Student: The target is a bacterial HicB family antitoxin from a type II toxin-antitoxin system. Where does the binder, a nanobody, sit on it?

Target sequence: MNTMTYNGYHARIEFDAEDEVFFGKIAGISDVIGFHGDSVAELKKAFHEAVDDYLETCRKIGKEPQRPYSGKMMFRVAPEVHRRAALAAELSGKSLNQWAEEVLEEAADHFAEARLSA

Starting nanobody: QLQLQESGPGLVKPSETLSLTCTVSGGSVSGRYDWWGWIRQPPGKGLEWIGDIHYSGNTNYNPSLENRVTISVDTSKNQFSLKLSSVTAADTAVYYCARLHGPPSDGGPSLVRGQGTLVTVSS

A model of the two together, with the target as the first chain:
């Protein structure tokens, strides 16, 4: 959809059903940072300003800014699931990270088809 | 115009809990894109972020303080609050409440800060 990117951040344009308006937000972080505009050009400018403002505010107050899609993920799983994943990775000649990345990629790539096959 | 005002005791005894309330006017604490928070400035030092909260209840806390900090929001009173337990003299500072993140009003920065209140920890 919209692929606006700035300073390592990505924009996503959404419809806010409660306020019945279009808003942009910074994608892929848990901090909800929004912006708005009446045109594509205005939205792009507002996005850049929102990113700059977010980073500057974090710097001023000593808060570590969140970054989207770092490639670092943490999961809390049942110990048995952890054991089976670790074993599967070992038997496949892969690190747990390599094995998990492949599994996650396959699952993500086929998400829509899995839903339809239920 | 969005305004924030701190309230609470200016003197707290060591080992007790520092408790402050921020009253928001000219806007709502229930803003979908707003994060409400606390920062402090010890004498002669820079600003230190304490934590922030979204009206949904999600919080972020400074790791150095997280064991002693609770931030909460009361949407019915349009307020949010700070409790910092087990205080020592090192917690003496000017405390500010703020909207730390949110859509900028009139194109200005998203940070909107109260006047600040000095809290002294002393026996």
């Amino acid at each position: 959809m919209n692929t606006m990117t700035y300073n390592g951040y990505h924009a996503r344009i959404e419809f806010d059903a409660e306020d019945e308006v279009f808003f942009g937000k910074i994608a892929g972080i848990s901090d909800v940072i929004g912006f708005h505009g009446d045109s594509v050009a205005e939205l792009k400018k507002a996005f850049h300003e929102a990113v700059d403002d977010y980073l500057e505010t974090c710097r001023k107050i000593g808060k570590e800014p969140q970054r989207p899609y770092s490639g670092k993920m943490m999961f809390r799983v049942a110990p048995e699931v952890h054991r089976r994943a670790a074993l599967a990775a070992e038997l496949s000649g892969k690190s747990l990270n390599q094995w998990a990345e492949e599994v996650l990629e396959e699952a993500a790539d086929h998400f829509a088809e899995a839903r339809l096959s239920a | 115009q969005l305004q924030l005002q701190e309230s609470g005791p200016g003197l707290v005894k060591p080992s007790e809990t520092l408790s402050l309330t921020c009253t928001v006017s000219g806007g709502s604490v229930s803003g979908r894109y707003d994060w409400w928070g606390w920062i402090r400035q010890p004498p002669g030092k820079g600003l230190e972020w304490i934590g922030d909260i979204h009206y949904s209840g999600n919080t972020n806390y400074n790791p150095s303080l997280e064991n002693r900090v609770t931030i909460s929001v009361d949407t019915s009173k349009n307020q949010f609050s700070l409790k910092l337990s087990s205080v020592t003299a090192a917690d003496t500072a000017v405390y500010y409440c703020a909207r730390l993140h949110g859509p900028p009003s009139d194109g200005g920065p998203s940070l909107v800060r109260g006047q600040g209140t000095l809290v002294t920890v002393s026996s």

Tutor: It covers a target helix bearing D53, Y54, T57 and I61, a loop around D31 and V32, and strand residues D16 and F23. Numbering is sequential along each chain, not by antibody convention. All structures and binding effects here are computed estimates, untested by experiment. Each mutant is compared with the parent sequence, the best nanobody so far.

Student: Tell me whether H101L affects binding.

Tutor: It seems to: predicted binding weakens. In CDR3, H101 rests against the target's I33, Y54 and T57 and hydrogen-bonds to K63. Leucine lacks both the ring and its polar atoms, and the mutant has no reliable pose.

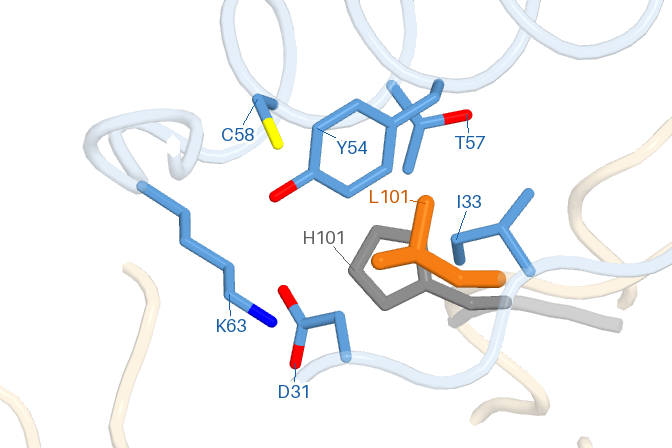
H101L overlaid on the parent's pose, with the old side chain gray, the new one orange, and target residues including Y54 and K63 blue. Each close-up shows one of several predicted models, with close polar atoms joined by dashes; the text counts only contacts that most of the models share.

Student: Is complex formation favoured or disfavoured by H101S with P109K?

Tutor: Disfavoured, the predictions say. Serine is probably too short to replace histidine's packing, while P109, also in CDR3, only grazes the target's D53. With the new placement uncertain, I can't divide the blame.

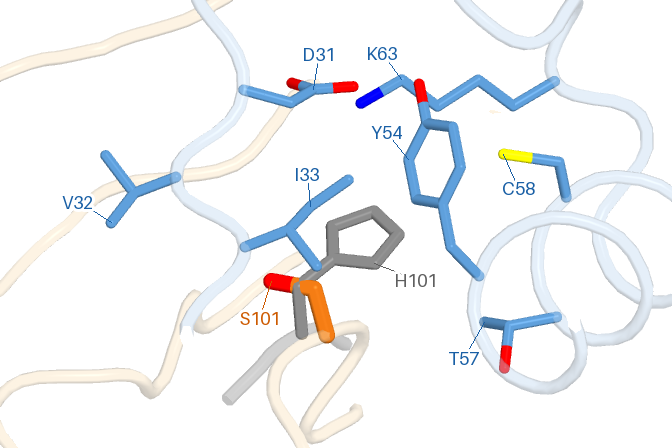
H101S beside target residues I33, Y54, T57 and K63.

Student: What happens to affinity with S110E?

Tutor: Predicted affinity falls. S110 in CDR3 hydrogen-bonds to the target's D53 through both backbone and side chain. Glutamate's contacts are unresolved, but it would plausibly repel that aspartate.

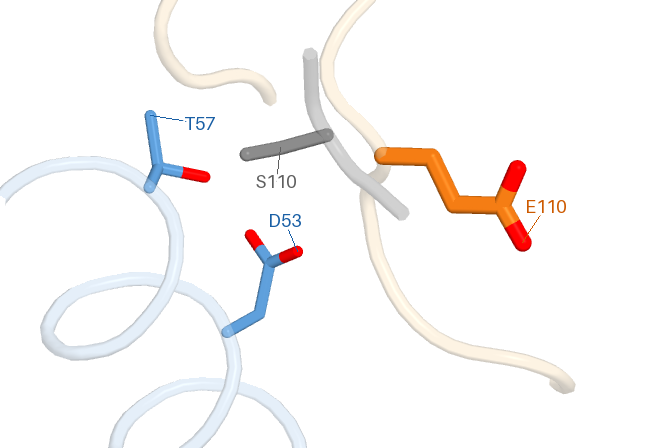
S110E overlaid on the parent's pose, near target D53 and T57.

Student: After L100T, does the nanobody bind more or less avidly?

Tutor: Less avidly, as modelled. L100 in CDR3 lies against the target's I61. Smaller, more polar threonine may cover it poorly, though no dependable pose confirms this.

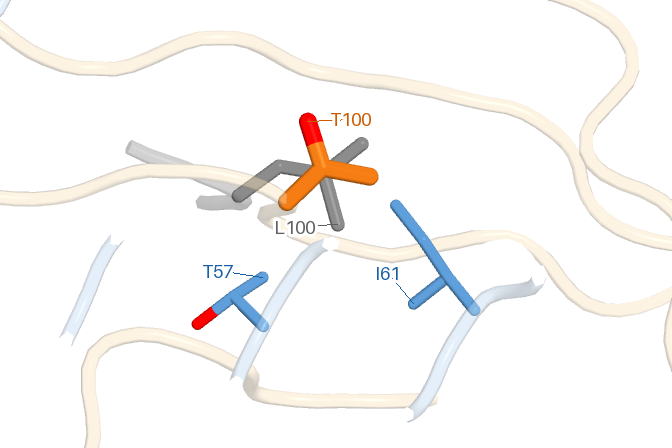
L100T with target residues T57 and I61.

Student: Can I order R32K without worrying about losing binding?

Tutor: No, binding is expected to drop. R32 in CDR1 forms a salt bridge with the target's D16. Lysine keeps the charge, so charge alone seems insufficient, but the mutant's pose is too uncertain to explain why.

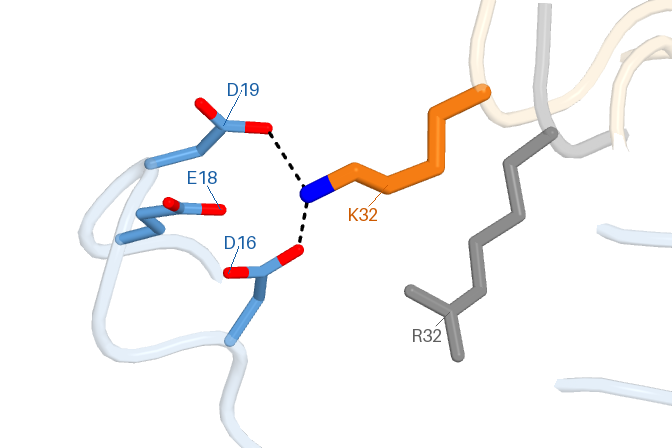
R32K near target residues D16, E18 and D19.

Student: Does L111S affect binding?

Tutor: Apparently: modelled binding weakens. L111 in CDR3 leans on the target's T57. Serine can't be placed confidently, but presumably offers too little nonpolar surface. The starting nanobody remains the parent sequence.

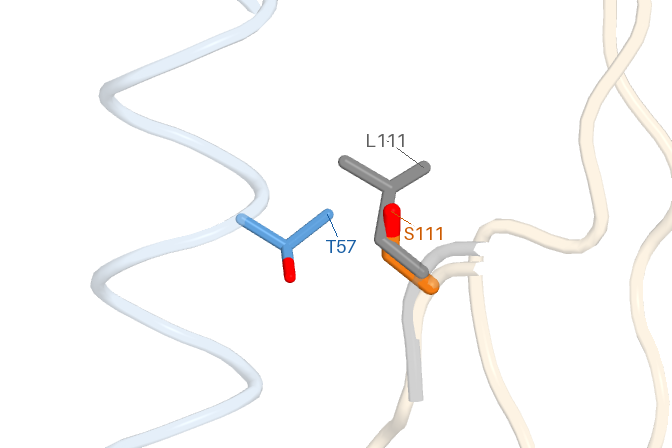
L111S overlaid on the parent's pose, beside target T57.

Student: Does W35I favour or disfavour the complex?

Tutor: It is predicted to favour it, and W35I joins the parent sequence. In CDR1, tryptophan lies against the target's charged D31, whereas isoleucine meets V32, a natural hydrophobic partner. Nearby, the binder's H54 reaches V32, while its N58 and N60 gain hydrogen bonds to the target's S30 backbone and Q66, respectively. The smaller residue may let CDR2 settle closer, although the binder's Y33 loses V32 and its H101 loses the K63 bond.

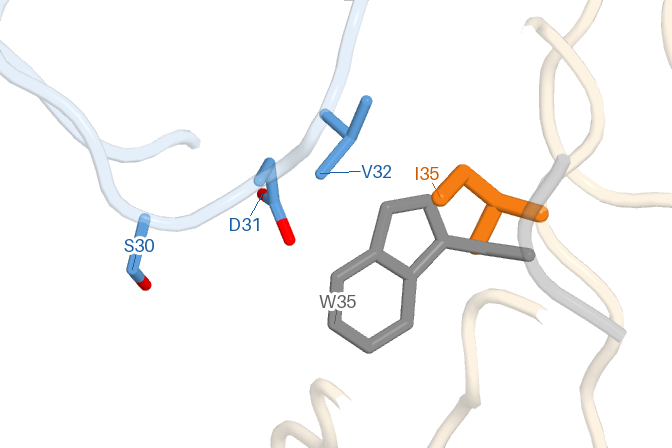
W35I beside target residues S30, D31 and V32.

Student: What happens to affinity when D52K and H54F come together?

Tutor: Computed affinity falls sharply. In CDR2, D52 sits near the target's like-charged D31 but forms a salt bridge with K63, and H54 touches V32. Lysine could trade that bridge for repulsion, and phenylalanine could crowd the loop. No trustworthy pose emerges, and neither edit is isolated.

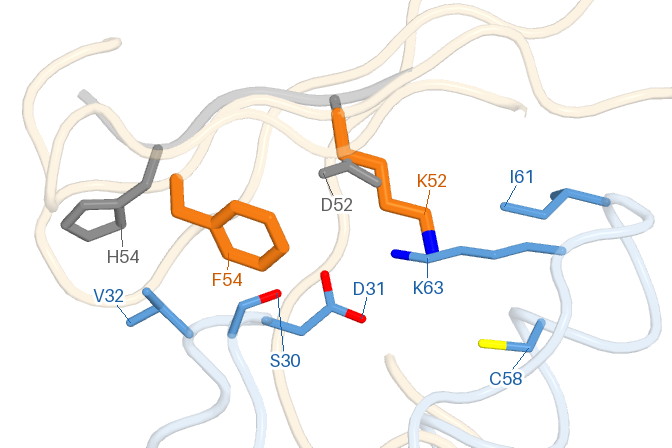
D52K and H54F overlaid on the parent's pose, near target D31, V32 and K63.

Student: With H101G and L111D, is binding more or less avid?

Tutor: Less avid, by prediction. Glycine gives up histidine's packing against the target's I33, Y54 and T57. L111 only brushes the target helix in this parent sequence, and aspartate finds no lasting contact. Either edit could contribute.

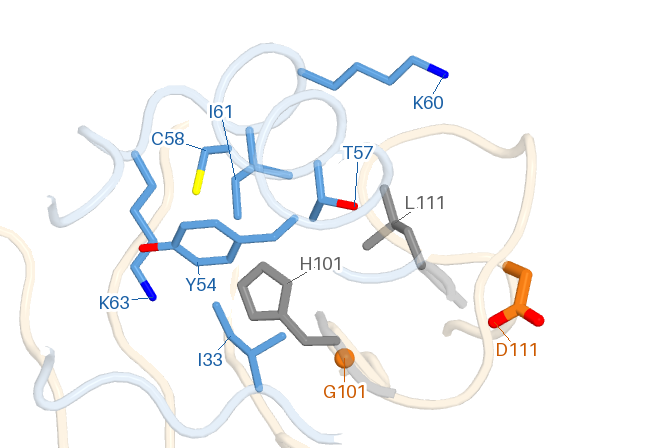
H101G and L111D with target residues I33, Y54, T57 and I61.

Student: Can I safely order I35W with N60D?

Tutor: No, predicted binding drops steeply, with no convincing pose. Restoring tryptophan undoes the earlier gain. N60 in CDR2 hydrogen-bonds to the target's S30, D31 and Q66, so aspartate may add to the damage by removing a donor and placing negative charge beside D31.

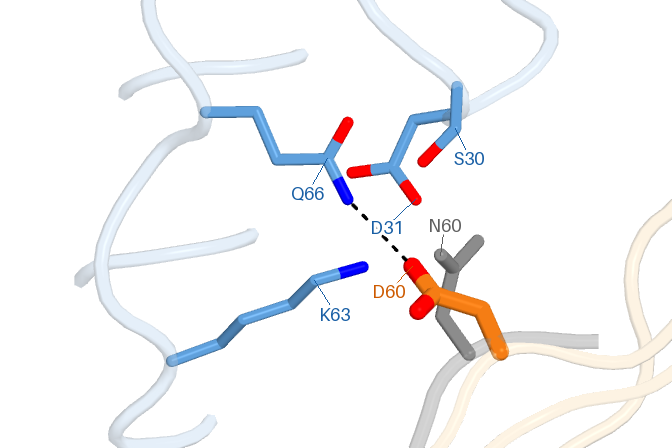
N60D among target residues S30, D31, K63 and Q66.

Student: Tell me whether R32Y affects binding.

Tutor: It doesn't appear to in the predictions. The salt bridge to the target's D16 goes, but tyrosine hydrogen-bonds to K25 and touches V32, while the binder's P104 picks up the target's F35. These gains may offset the loss. The parent sequence keeps R32.

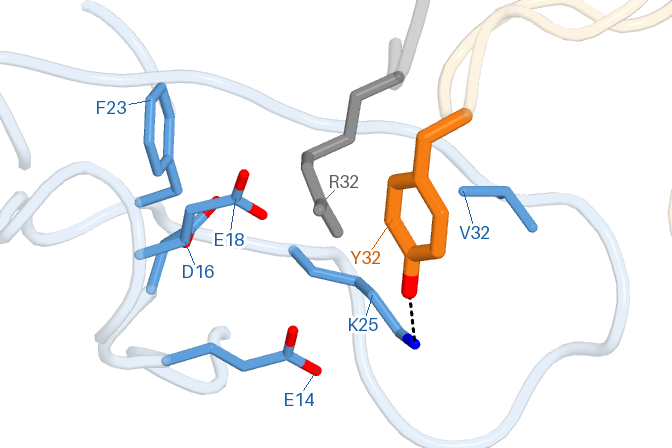
R32Y near target residues D16, K25 and V32.

Student: Is complex formation favoured or disfavoured by Y33F?

Tutor: Favoured, as computed, so Y33F is carried forward. Either ring at this CDR1 position sits against the target's F23, G34 and H36, so the contacts don't explain the gain. Perhaps the hydroxyl is costly to bury without a partner.

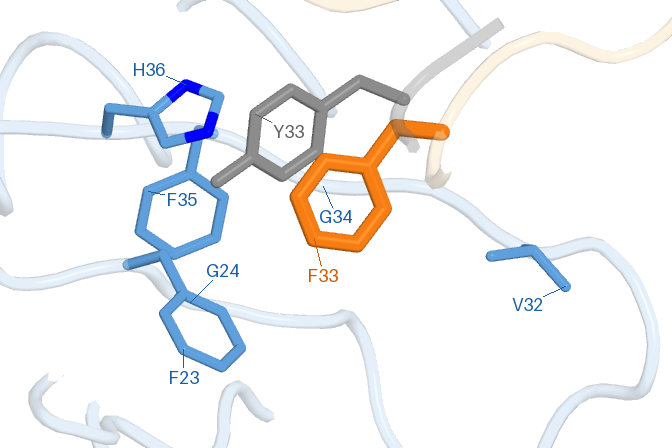
Y33F with target residues F23, G34 and H36.

Student: What do P104I and L111F together do to affinity?

Tutor: Predicted affinity rises, and both enter the parent sequence. In CDR3, P104 contacts the target's E49 and A50, whereas isoleucine lies along E49 and D53. F111 keeps leucine's contact with T57 and extends to I61. Fuller coverage of the helix may be the reason, but the credit belongs to the pair.

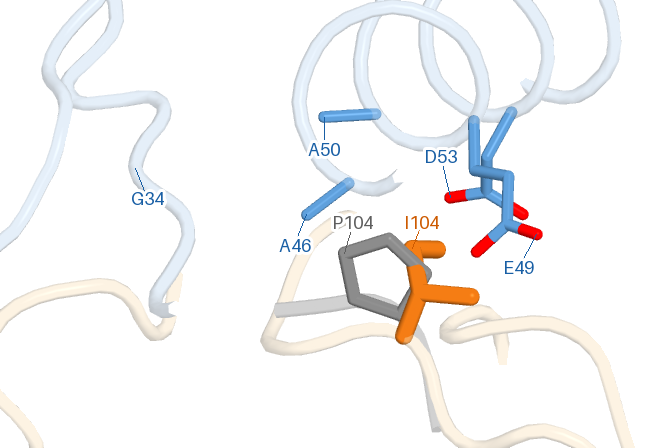
P104I beside target residues E49, A50 and D53.

Student: After I104E, does it bind more or less avidly?

Tutor: Less avidly, the modelling suggests. Isoleucine's contacts with the target's E49 and D53 vanish, and glutamate finds no stable partner, probably because those acids repel it. The binder also loses S110's backbone bond to D53 and H101's bond to K63, which is present again in this parent sequence.

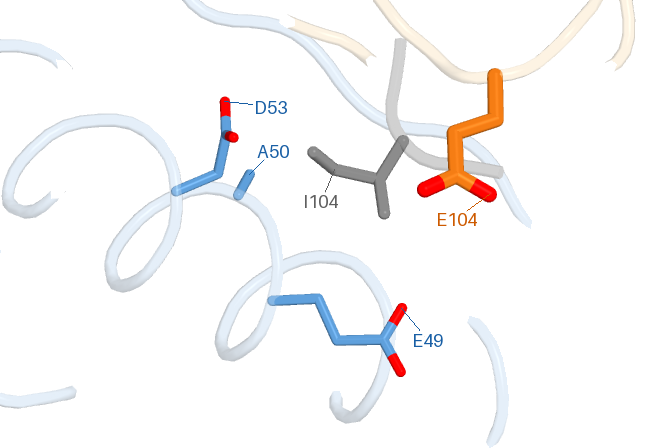
I104E near target residues E49, A50 and D53.

Student: Can I order H101N without risking binding?

Tutor: No, expect weaker binding. Asparagine merely skims the target's D53 and Y54, replacing neither histidine's packing nor its K63 bond, and the binder's F33 loses a contact it now has with V32. Polarity alone seems no substitute for the ring.

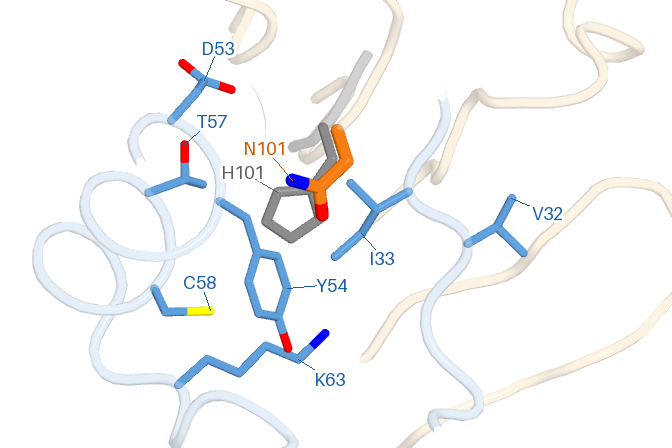
H101N with target residues I33, D53, Y54 and K63.

Student: Does P109K alone affect binding?

Tutor: Not noticeably, as modelled, and the parent sequence keeps P109. Proline hardly meets the target's D53, and lysine only grazes D53 and E56. This points to H101S as the problem in the earlier pairing, though the parent sequence differs.

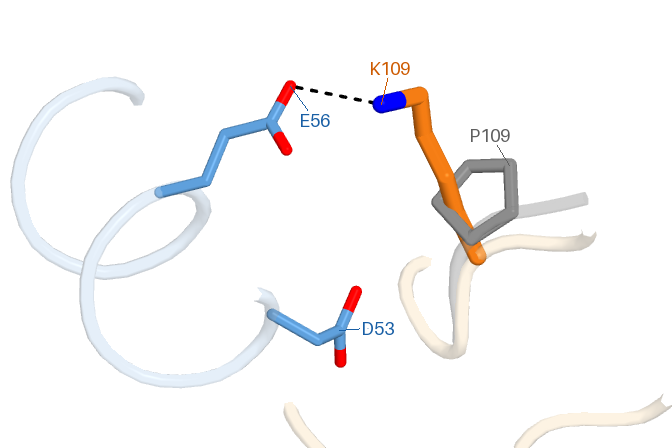
P109K near target residues D53 and E56.

Student: Is the complex favoured or disfavoured by I35W with F111L?

Tutor: Strongly disfavoured, by prediction. Leucine loses the target's I61 and scarcely reaches T57. Tryptophan keeps V32, even adding a bond to its backbone and contact with D31, but the binder's H54 and N58 lose their hold on V32 and S30. That fits the idea that tryptophan holds CDR2 away, though both reversions may matter.

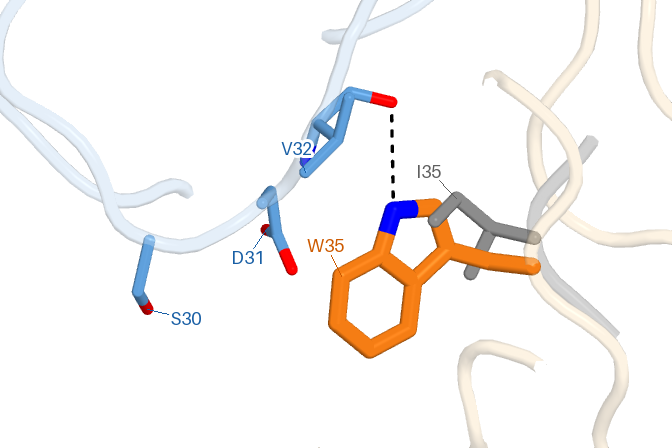
I35W beside target residues S30, D31 and V32.

Student: Which design comes out best overall?

Tutor: The one carrying Y33F, W35I, P104I and L111F. Its predicted binding is far better than the starting nanobody's, with moderate confidence in the modelled interface.

Final nanobody: QLQLQESGPGLVKPSETLSLTCTVSGGSVSGRFDIWGWIRQPPGKGLEWIGDIHYSGNTNYNPSLENRVTISVDTSKNQFSLKLSSVTAADTAVYYCARLHGPISDGGPSFVRGQGTLVTVSS

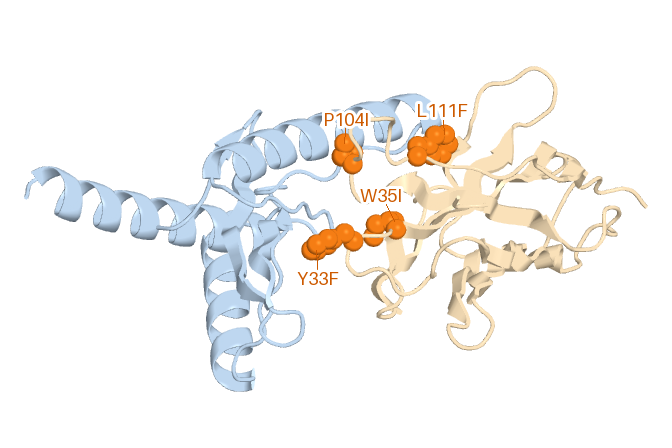
The final complex, with the target pale blue, the binder pale orange and side chains that differ from the start as orange spheres.

Student: So what does this target want from a binder?

Tutor: The predictions favour nonpolar cover for its helix, from the binder's L100 and the I104 and F111 pair. Framework I39 and W49 also meet the target's I61, though no mutant probes them. Beside that patch, the binder's H101 beats every replacement tried, and its small, polar S110 suits the target's D53.

In CDR1, they favour phenylalanine at 33, isoleucine at 35 against the target's V32, and arginine or tyrosine over lysine at 32. In CDR2, they support keeping D52, H54 and N60, though only through paired edits. They disfavour tryptophan at 35, small polar residues at 100 or 111, and glutamate at 104 or 110, where the binder faces the target's acids.